The starting design is a nanobody against a thioredoxin from Kickxellomycotina. It sits with all three CDRs on the target, lying along an exposed β-strand and reaching the helices and loops beside it. The structures and binding outcomes here all come from computer prediction, and none has been measured.

Target: MRFSQRRLYSSKGGQVLEATEANFEKDVLESPVPTVVDFYADWCGPCKMLGPIIEKAVKKDARVNLAKVNVDENLTLASDYKITSLPTVVGFRNGEPVAAFVGMRPPAAVEEFIQSIATDTEK

Starting nanobody: QVQLVESGGGSVQAGGSLRLSCVASGDTSGILFLGWFRQAPGKEREGVAALLLIGSKTYYADSVKGRFTVSLDNAKNTVYLQMNSLKPEDTALYYCAAGTYSLIGLLNPAHYDYWGQGTQVTVSA

Backbone model:
Amino acid sequence: MRFSQRRLYSSKGGQVLEATEANFEKDVLESPVPTVVDFYADWCGPCKMLGPIIEKAVKKDARVNLAKVNVDENLTLASDYKITSLPTVVGFRNGEPVAAFVGMRPPAAVEEFIQSIATDTEK
Amino acid sequence: QVQLVESGGGSVQAGGSLRLSCVASGDTSGILFLGWFRQAPGKEREGVAALLLIGSKTYYADSVKGRFTVSLDNAKNTVYLQMNSLKPEDTALYYCAAGTYSLIGLLNPAHYDYWGQGTQVTVSA
């Protein structure tokens, strides 16, 4: 059971935010919009290449949000979700992880990942 | 490179129980989900149960819900399938699978990269 909310999220998709241990519950788990979470680090070359691809796909689809989590600044959050390789991308729907991938993927695969989370279509 | 080895199959009477094990070895650091699949003679391989390691979420085919339980022992790199209240229609070759990329739908075999060789389960009426 949720307690009363003081303010609403932006419930529109296509948003990109930096998520931290301080805001993850509110902005990701409690979000009414499915969220793609990109776990990354500044030293991670493939992460730097993947981030813009995910952001473009989220803005194109606009039915999901993107939350970026820097694992070096959010060690507990990364540990709680057992993030052991970077980049790791996790789809959240209704506060639960429902899909994921590790490593660099071509734009078409990223778009397909986002579409499946947006529509809750099992394949 | 990931290797998966199933064990625990066998013959059992209807209503009985079996526990399947799948030991993962090699470079398992990128594995995000583990699944159990089965294939009866003349049928397509179908998903039975899956575990998404991120968040430890489990998924089951409707035909096995309430009877089968998937679990993981991280210390042993072993995923289990506890099969209770077995029926003759559960007779199949059971496979363990692992993947690094998932669309929503973890019971879809096309999402899995690594496969074991299977362990036979036979349920007599």

Numbering runs sequentially along each chain, without an antibody scheme. In CDR3, T100 and S102 pair backbone to backbone with target V102 and A100, while Y101, L103 and I104 add side-chain packing. CDR2 covers target Y81, V90 and E96 through V98, and L32 of CDR1 rests on target A100 through V102. Each step makes one substitution in the incumbent, the best design so far, and is compared with it.

The first step, T100E in CDR3, leaves predicted binding about the same. Threonine hydrogen-bonds to target V102 through its backbone and to R105 through both backbone and side chain. Glutamate only grazes this area and forms no salt bridge with R105. The contacts don't explain why losing those bonds costs so little, and threonine stays.

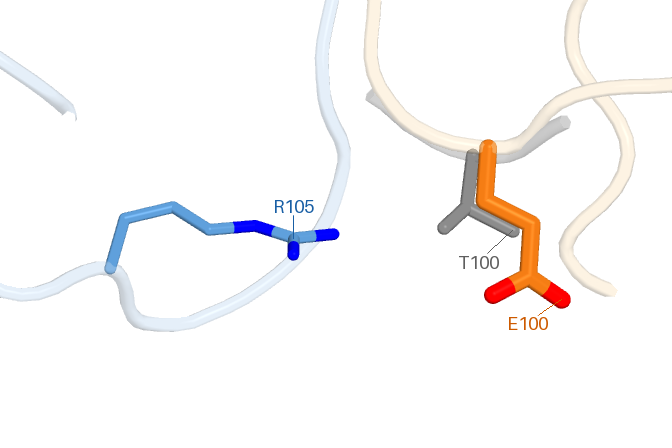
T100E beside target R105, with the old side chain in gray, the new one in orange and target residues in blue. These views use one predicted model apiece and draw its polar contacts as dashes; the text counts only contacts that most of the models share.

S29A, in CDR1, is expected to be neither a stronger nor a weaker binder. The serine's backbone hydrogen-bonds to S85 in a target loop, whereas alanine has no lasting contact. That bond appears dispensable, and the incumbent is unchanged.

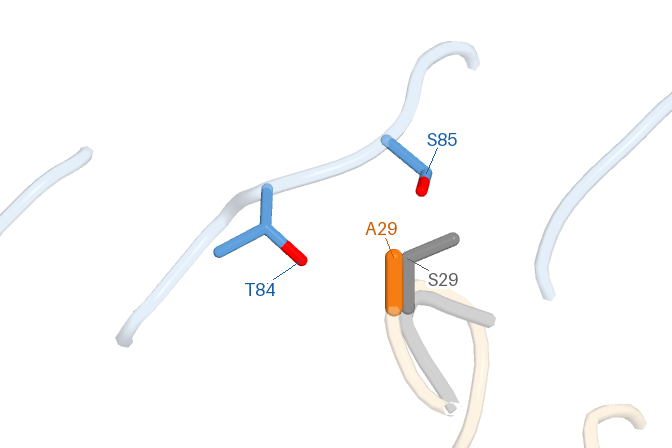
S29A with target T84 and S85.

With L103I in CDR3, predicted binding again holds level. Both isomers pack against target helix residues E112 and S116. Binder I104 picks up target I117 and binder S29 loses its bond to S85, but the site seems to accept either shape. Leucine remains.

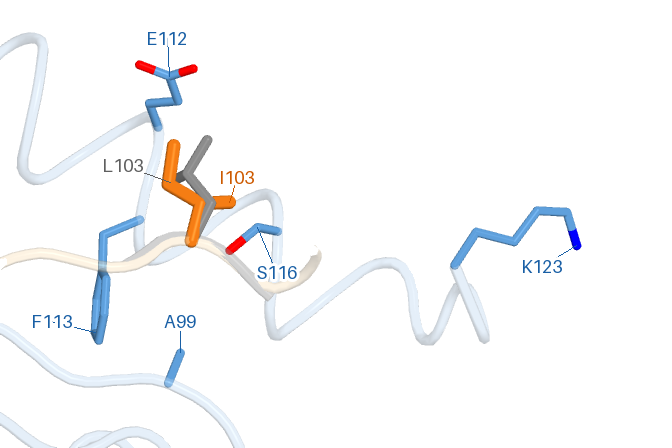
L103I with target A99, E112, F113, S116 and K123.

S29L makes no appreciable difference to predicted binding and is not kept. Leucine gives up the backbone bond and merely brushes target S85, so its extra hydrophobic surface apparently finds little to cover.

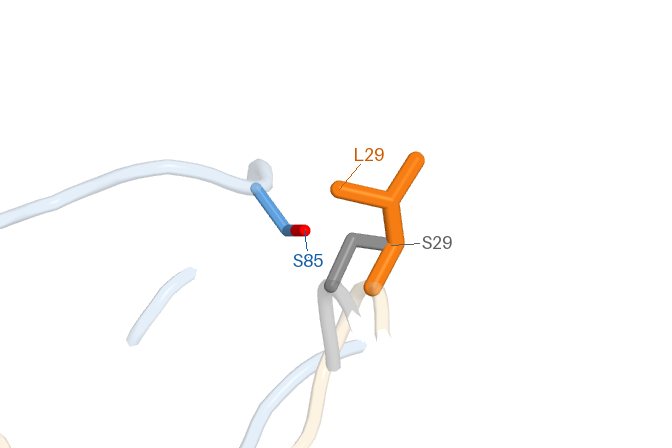
S29L next to target S85.

I54V, in CDR2, is predicted to improve binding and becomes the incumbent. Isoleucine packs on target Y81 and V90, while valine, one carbon smaller, packs on I83 and V90. Binder G55 gains a backbone-to-backbone hydrogen bond with target Y81, and binder I104 gains contact with I117. The shorter side chain may let the loop settle close enough for the backbones to pair.

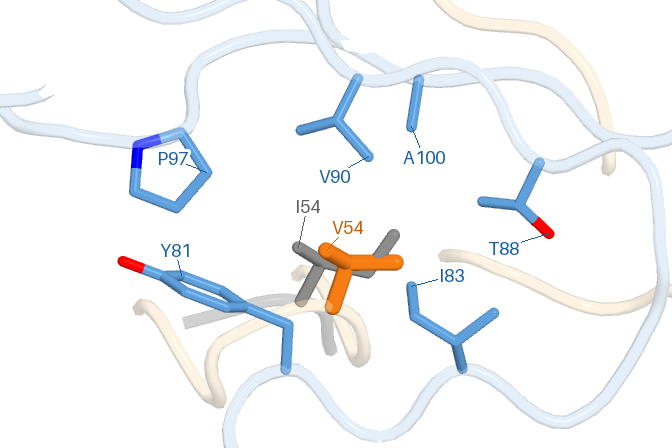
I54V among target Y81, I83, T88, V90, P97 and A100.

S102A, in CDR3, is expected to be a weaker binder, so serine stays. Both residues make the same backbone bond with target A100, which leaves the result unexplained by the contacts. The hydroxyl might help hold the loop's shape, but that is conjecture.

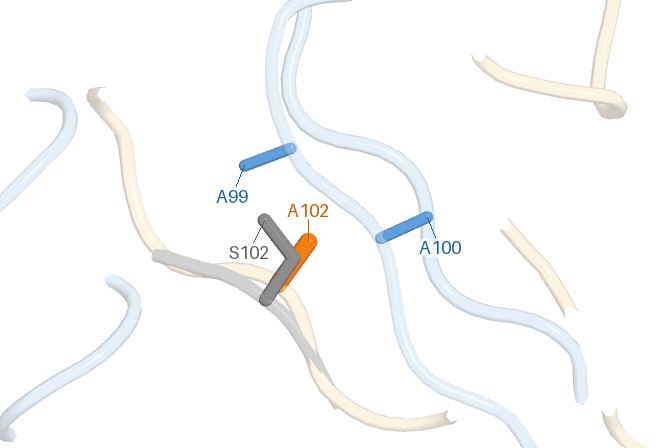
S102A beside target A99 and A100.

Next door, Y101Q is predicted to impair binding and is dropped. Tyrosine packs against target F101, R105 and A109 and hydrogen-bonds to the A109 backbone. Glutamine still touches F101 and R105, even bonding to the latter, but loses A109, and binder I104 loses a backbone bond to target S116. A flexible amide is probably a poor replacement for a broad ring that spans strand and helix.

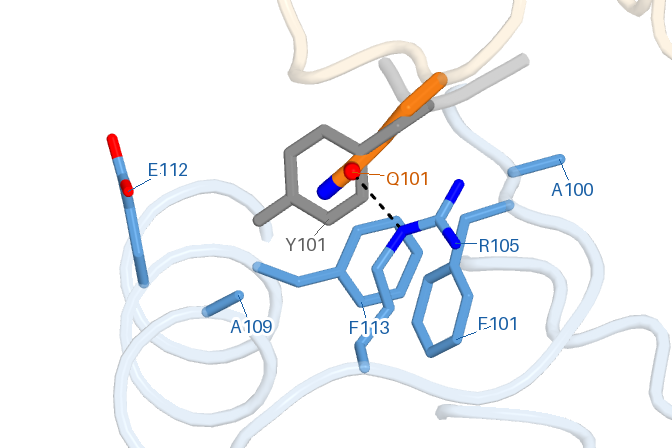
Y101Q with target A100, F101, R105, A109, E112 and F113.

Predicted binding is essentially unchanged by L52F in CDR2. In the incumbent, leucine packs only on target P97. Phenylalanine covers P97 through A100, and binder F33 also comes against A100. There is evidently room for a ring, but the added contact brings no clear benefit, and leucine is retained.

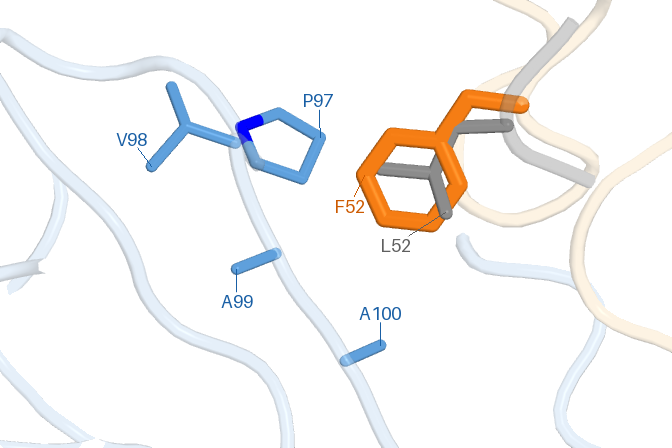
L52F along target P97, V98, A99 and A100.

T100S is expected to be a stronger binder and is carried forward alongside I54V. In the I54V design, threonine has only its backbone bond to target V102. Serine keeps that and restores both hydrogen bonds to R105 seen at the start, while binder I104 gains contact with target D120. Removing the methyl may help the hydroxyl and backbone line up with the arginine. Since T100E shed these bonds without a predicted penalty, they may not be the whole explanation.

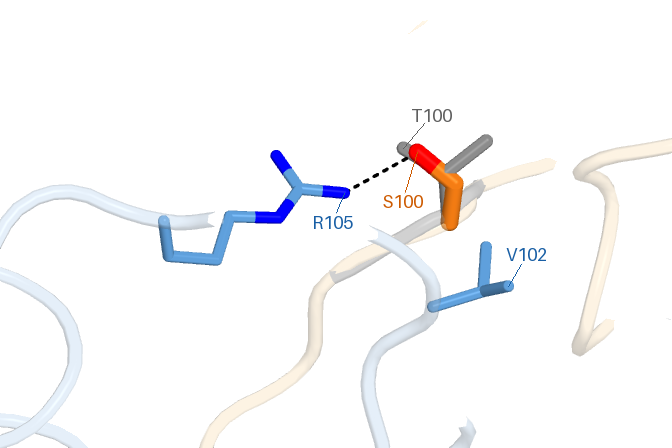
T100S with target V102 and R105.

L103R is predicted to impair binding, and leucine stays. By now leucine packs on target E112, F113, S116 and K123. Arginine keeps E112 and S116 and forms a salt bridge with E112, but loses F113 and K123. An exposed ion pair competes with water, and this one probably cannot repay the lost nonpolar packing.

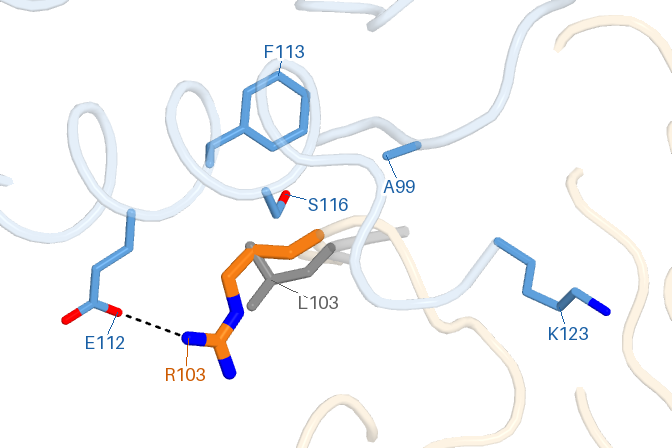
L103R with target A99, E112, F113, S116 and K123.

Tried again with S100 in place, L52F yields no predicted gain or loss. The ring once more extends coverage from target P97 through A100, and binder F33 again meets A100. Extra bulk here seems merely tolerated, so the incumbent stands.

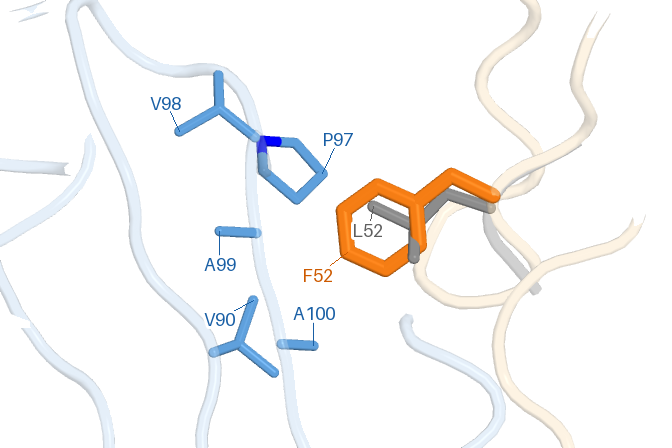
L52F with target V90, P97, V98, A99 and A100.

Y101N is expected to be a much weaker binder and is discarded. The incumbent's tyrosine packs on target F101, R105, A109 and F113 and bonds to the A109 backbone, whereas asparagine only skims A100, F101 and R105. Binder S100 also loses both bonds to R105 and S29 its bond to S85, with only new packing of binder K57 on target E96 in return. Together with Y101Q, this suggests that the ring's size and reach anchor CDR3.

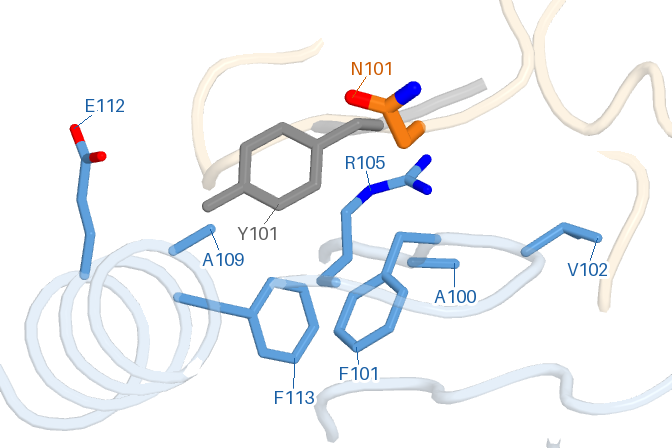
Y101N with target A100, F101, V102, R105, A109, E112 and F113.

L52D is predicted to impair binding severely, so leucine stays. It rests on target P97, while the aspartate variant has no reliably placed complex from which to read contacts. A plausible cause is the cost of burying a carboxylate against a nonpolar stretch near target E96, which would also fit the tolerance for phenylalanine.

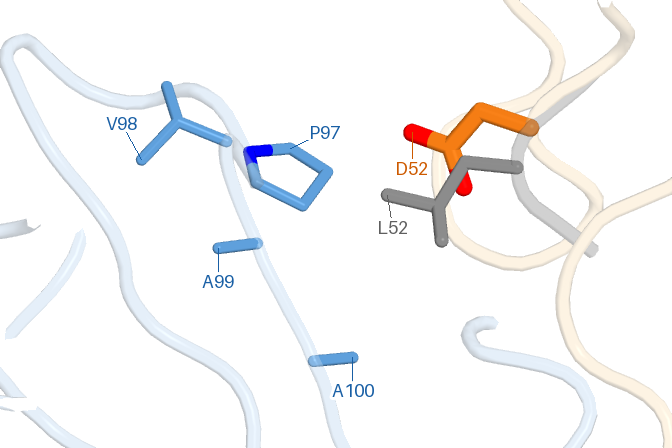
L52D near target P97, V98, A99 and A100.

L32I, in CDR1, is expected to be a stronger binder and joins the incumbent. Both side chains pack on target A100, F101 and V102, so the contacts don't reveal the cause. The β-branched isoleucine may fit the strand more snugly or steady its own loop.

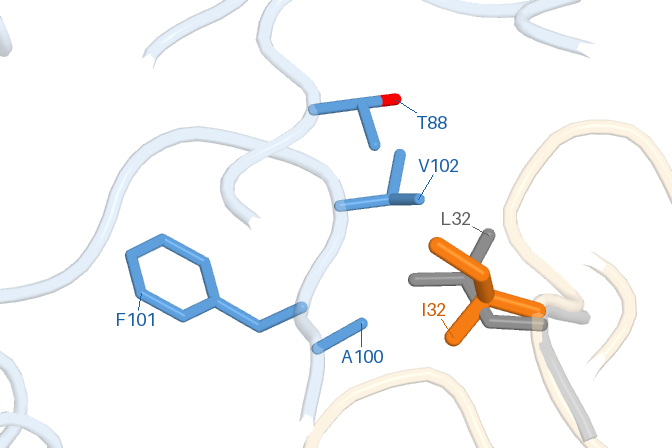
L32I with target T88, A100, F101 and V102.

G55Y, in CDR2, is predicted to impair binding, and glycine is kept. Tyrosine preserves the backbone bond to target Y81 and adds packing on that residue, but binder V54 loses target I83. The ring may nudge its neighbor out of place, or the loop may need a backbone conformation that glycine adopts more easily.

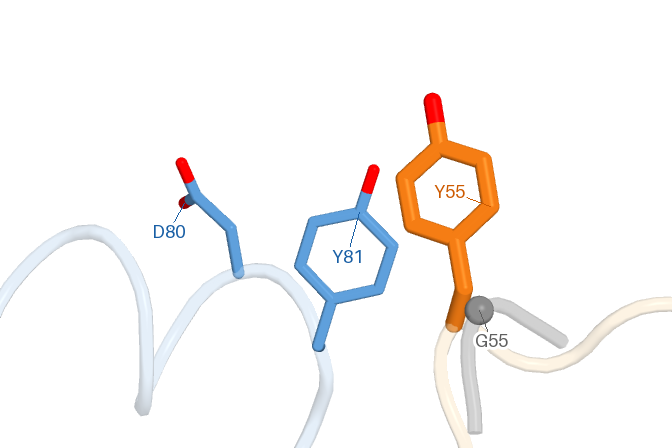
G55Y beside target D80 and Y81.

The best design overall is L32I/I54V/T100S. It is expected to be a much stronger binder than the start, though its modelled interface is only moderately confident.

Final nanobody: QVQLVESGGGSVQAGGSLRLSCVASGDTSGIIFLGWFRQAPGKEREGVAALLLVGSKTYYADSVKGRFTVSLDNAKNTVYLQMNSLKPEDTALYYCAAGSYSLIGLLNPAHYDYWGQGTQVTVSA

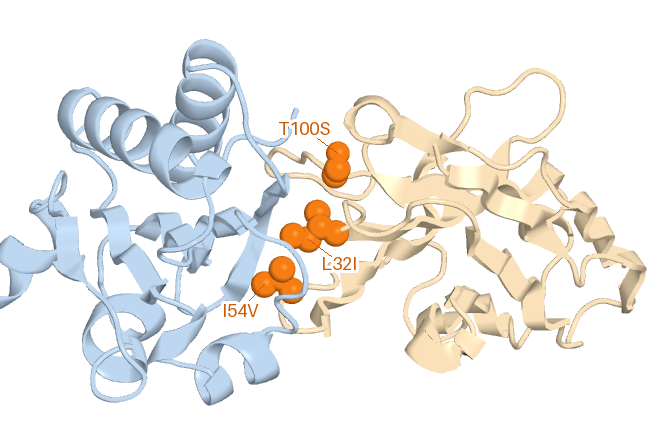
The whole final complex, with the target in pale blue, the binder in pale orange and the side chains that differ from the start as orange spheres.

For this target, the predictions favor a binder that pairs its backbone with the exposed strand and packs nonpolar side chains around it. In CDR3, that means serine at 100 and 102 along target V102 and A100, tyrosine at 101 across target F101, R105, A109 and F113, and leucine or isoleucine at 103 against the helix. Elsewhere they favor isoleucine at binder 32, a hydrophobic residue at 52 over target P97, and a compact valine at 54 against Y81, I83 and V90, followed by glycine.

Binder K57 forms a salt bridge with target E96, Y59 bonds to the P97 backbone, and I104, N108 and H111 reach target K123, but none of these positions was varied. Binder position 29 seems permissive. The predictions argue most strongly against aspartate at 52 and asparagine at 101, and also against glutamine at 101, alanine at 102, arginine at 103 and tyrosine at 55. Every predicted gain comes from a subtle change in side-chain shape, and none from adding bulk or charge.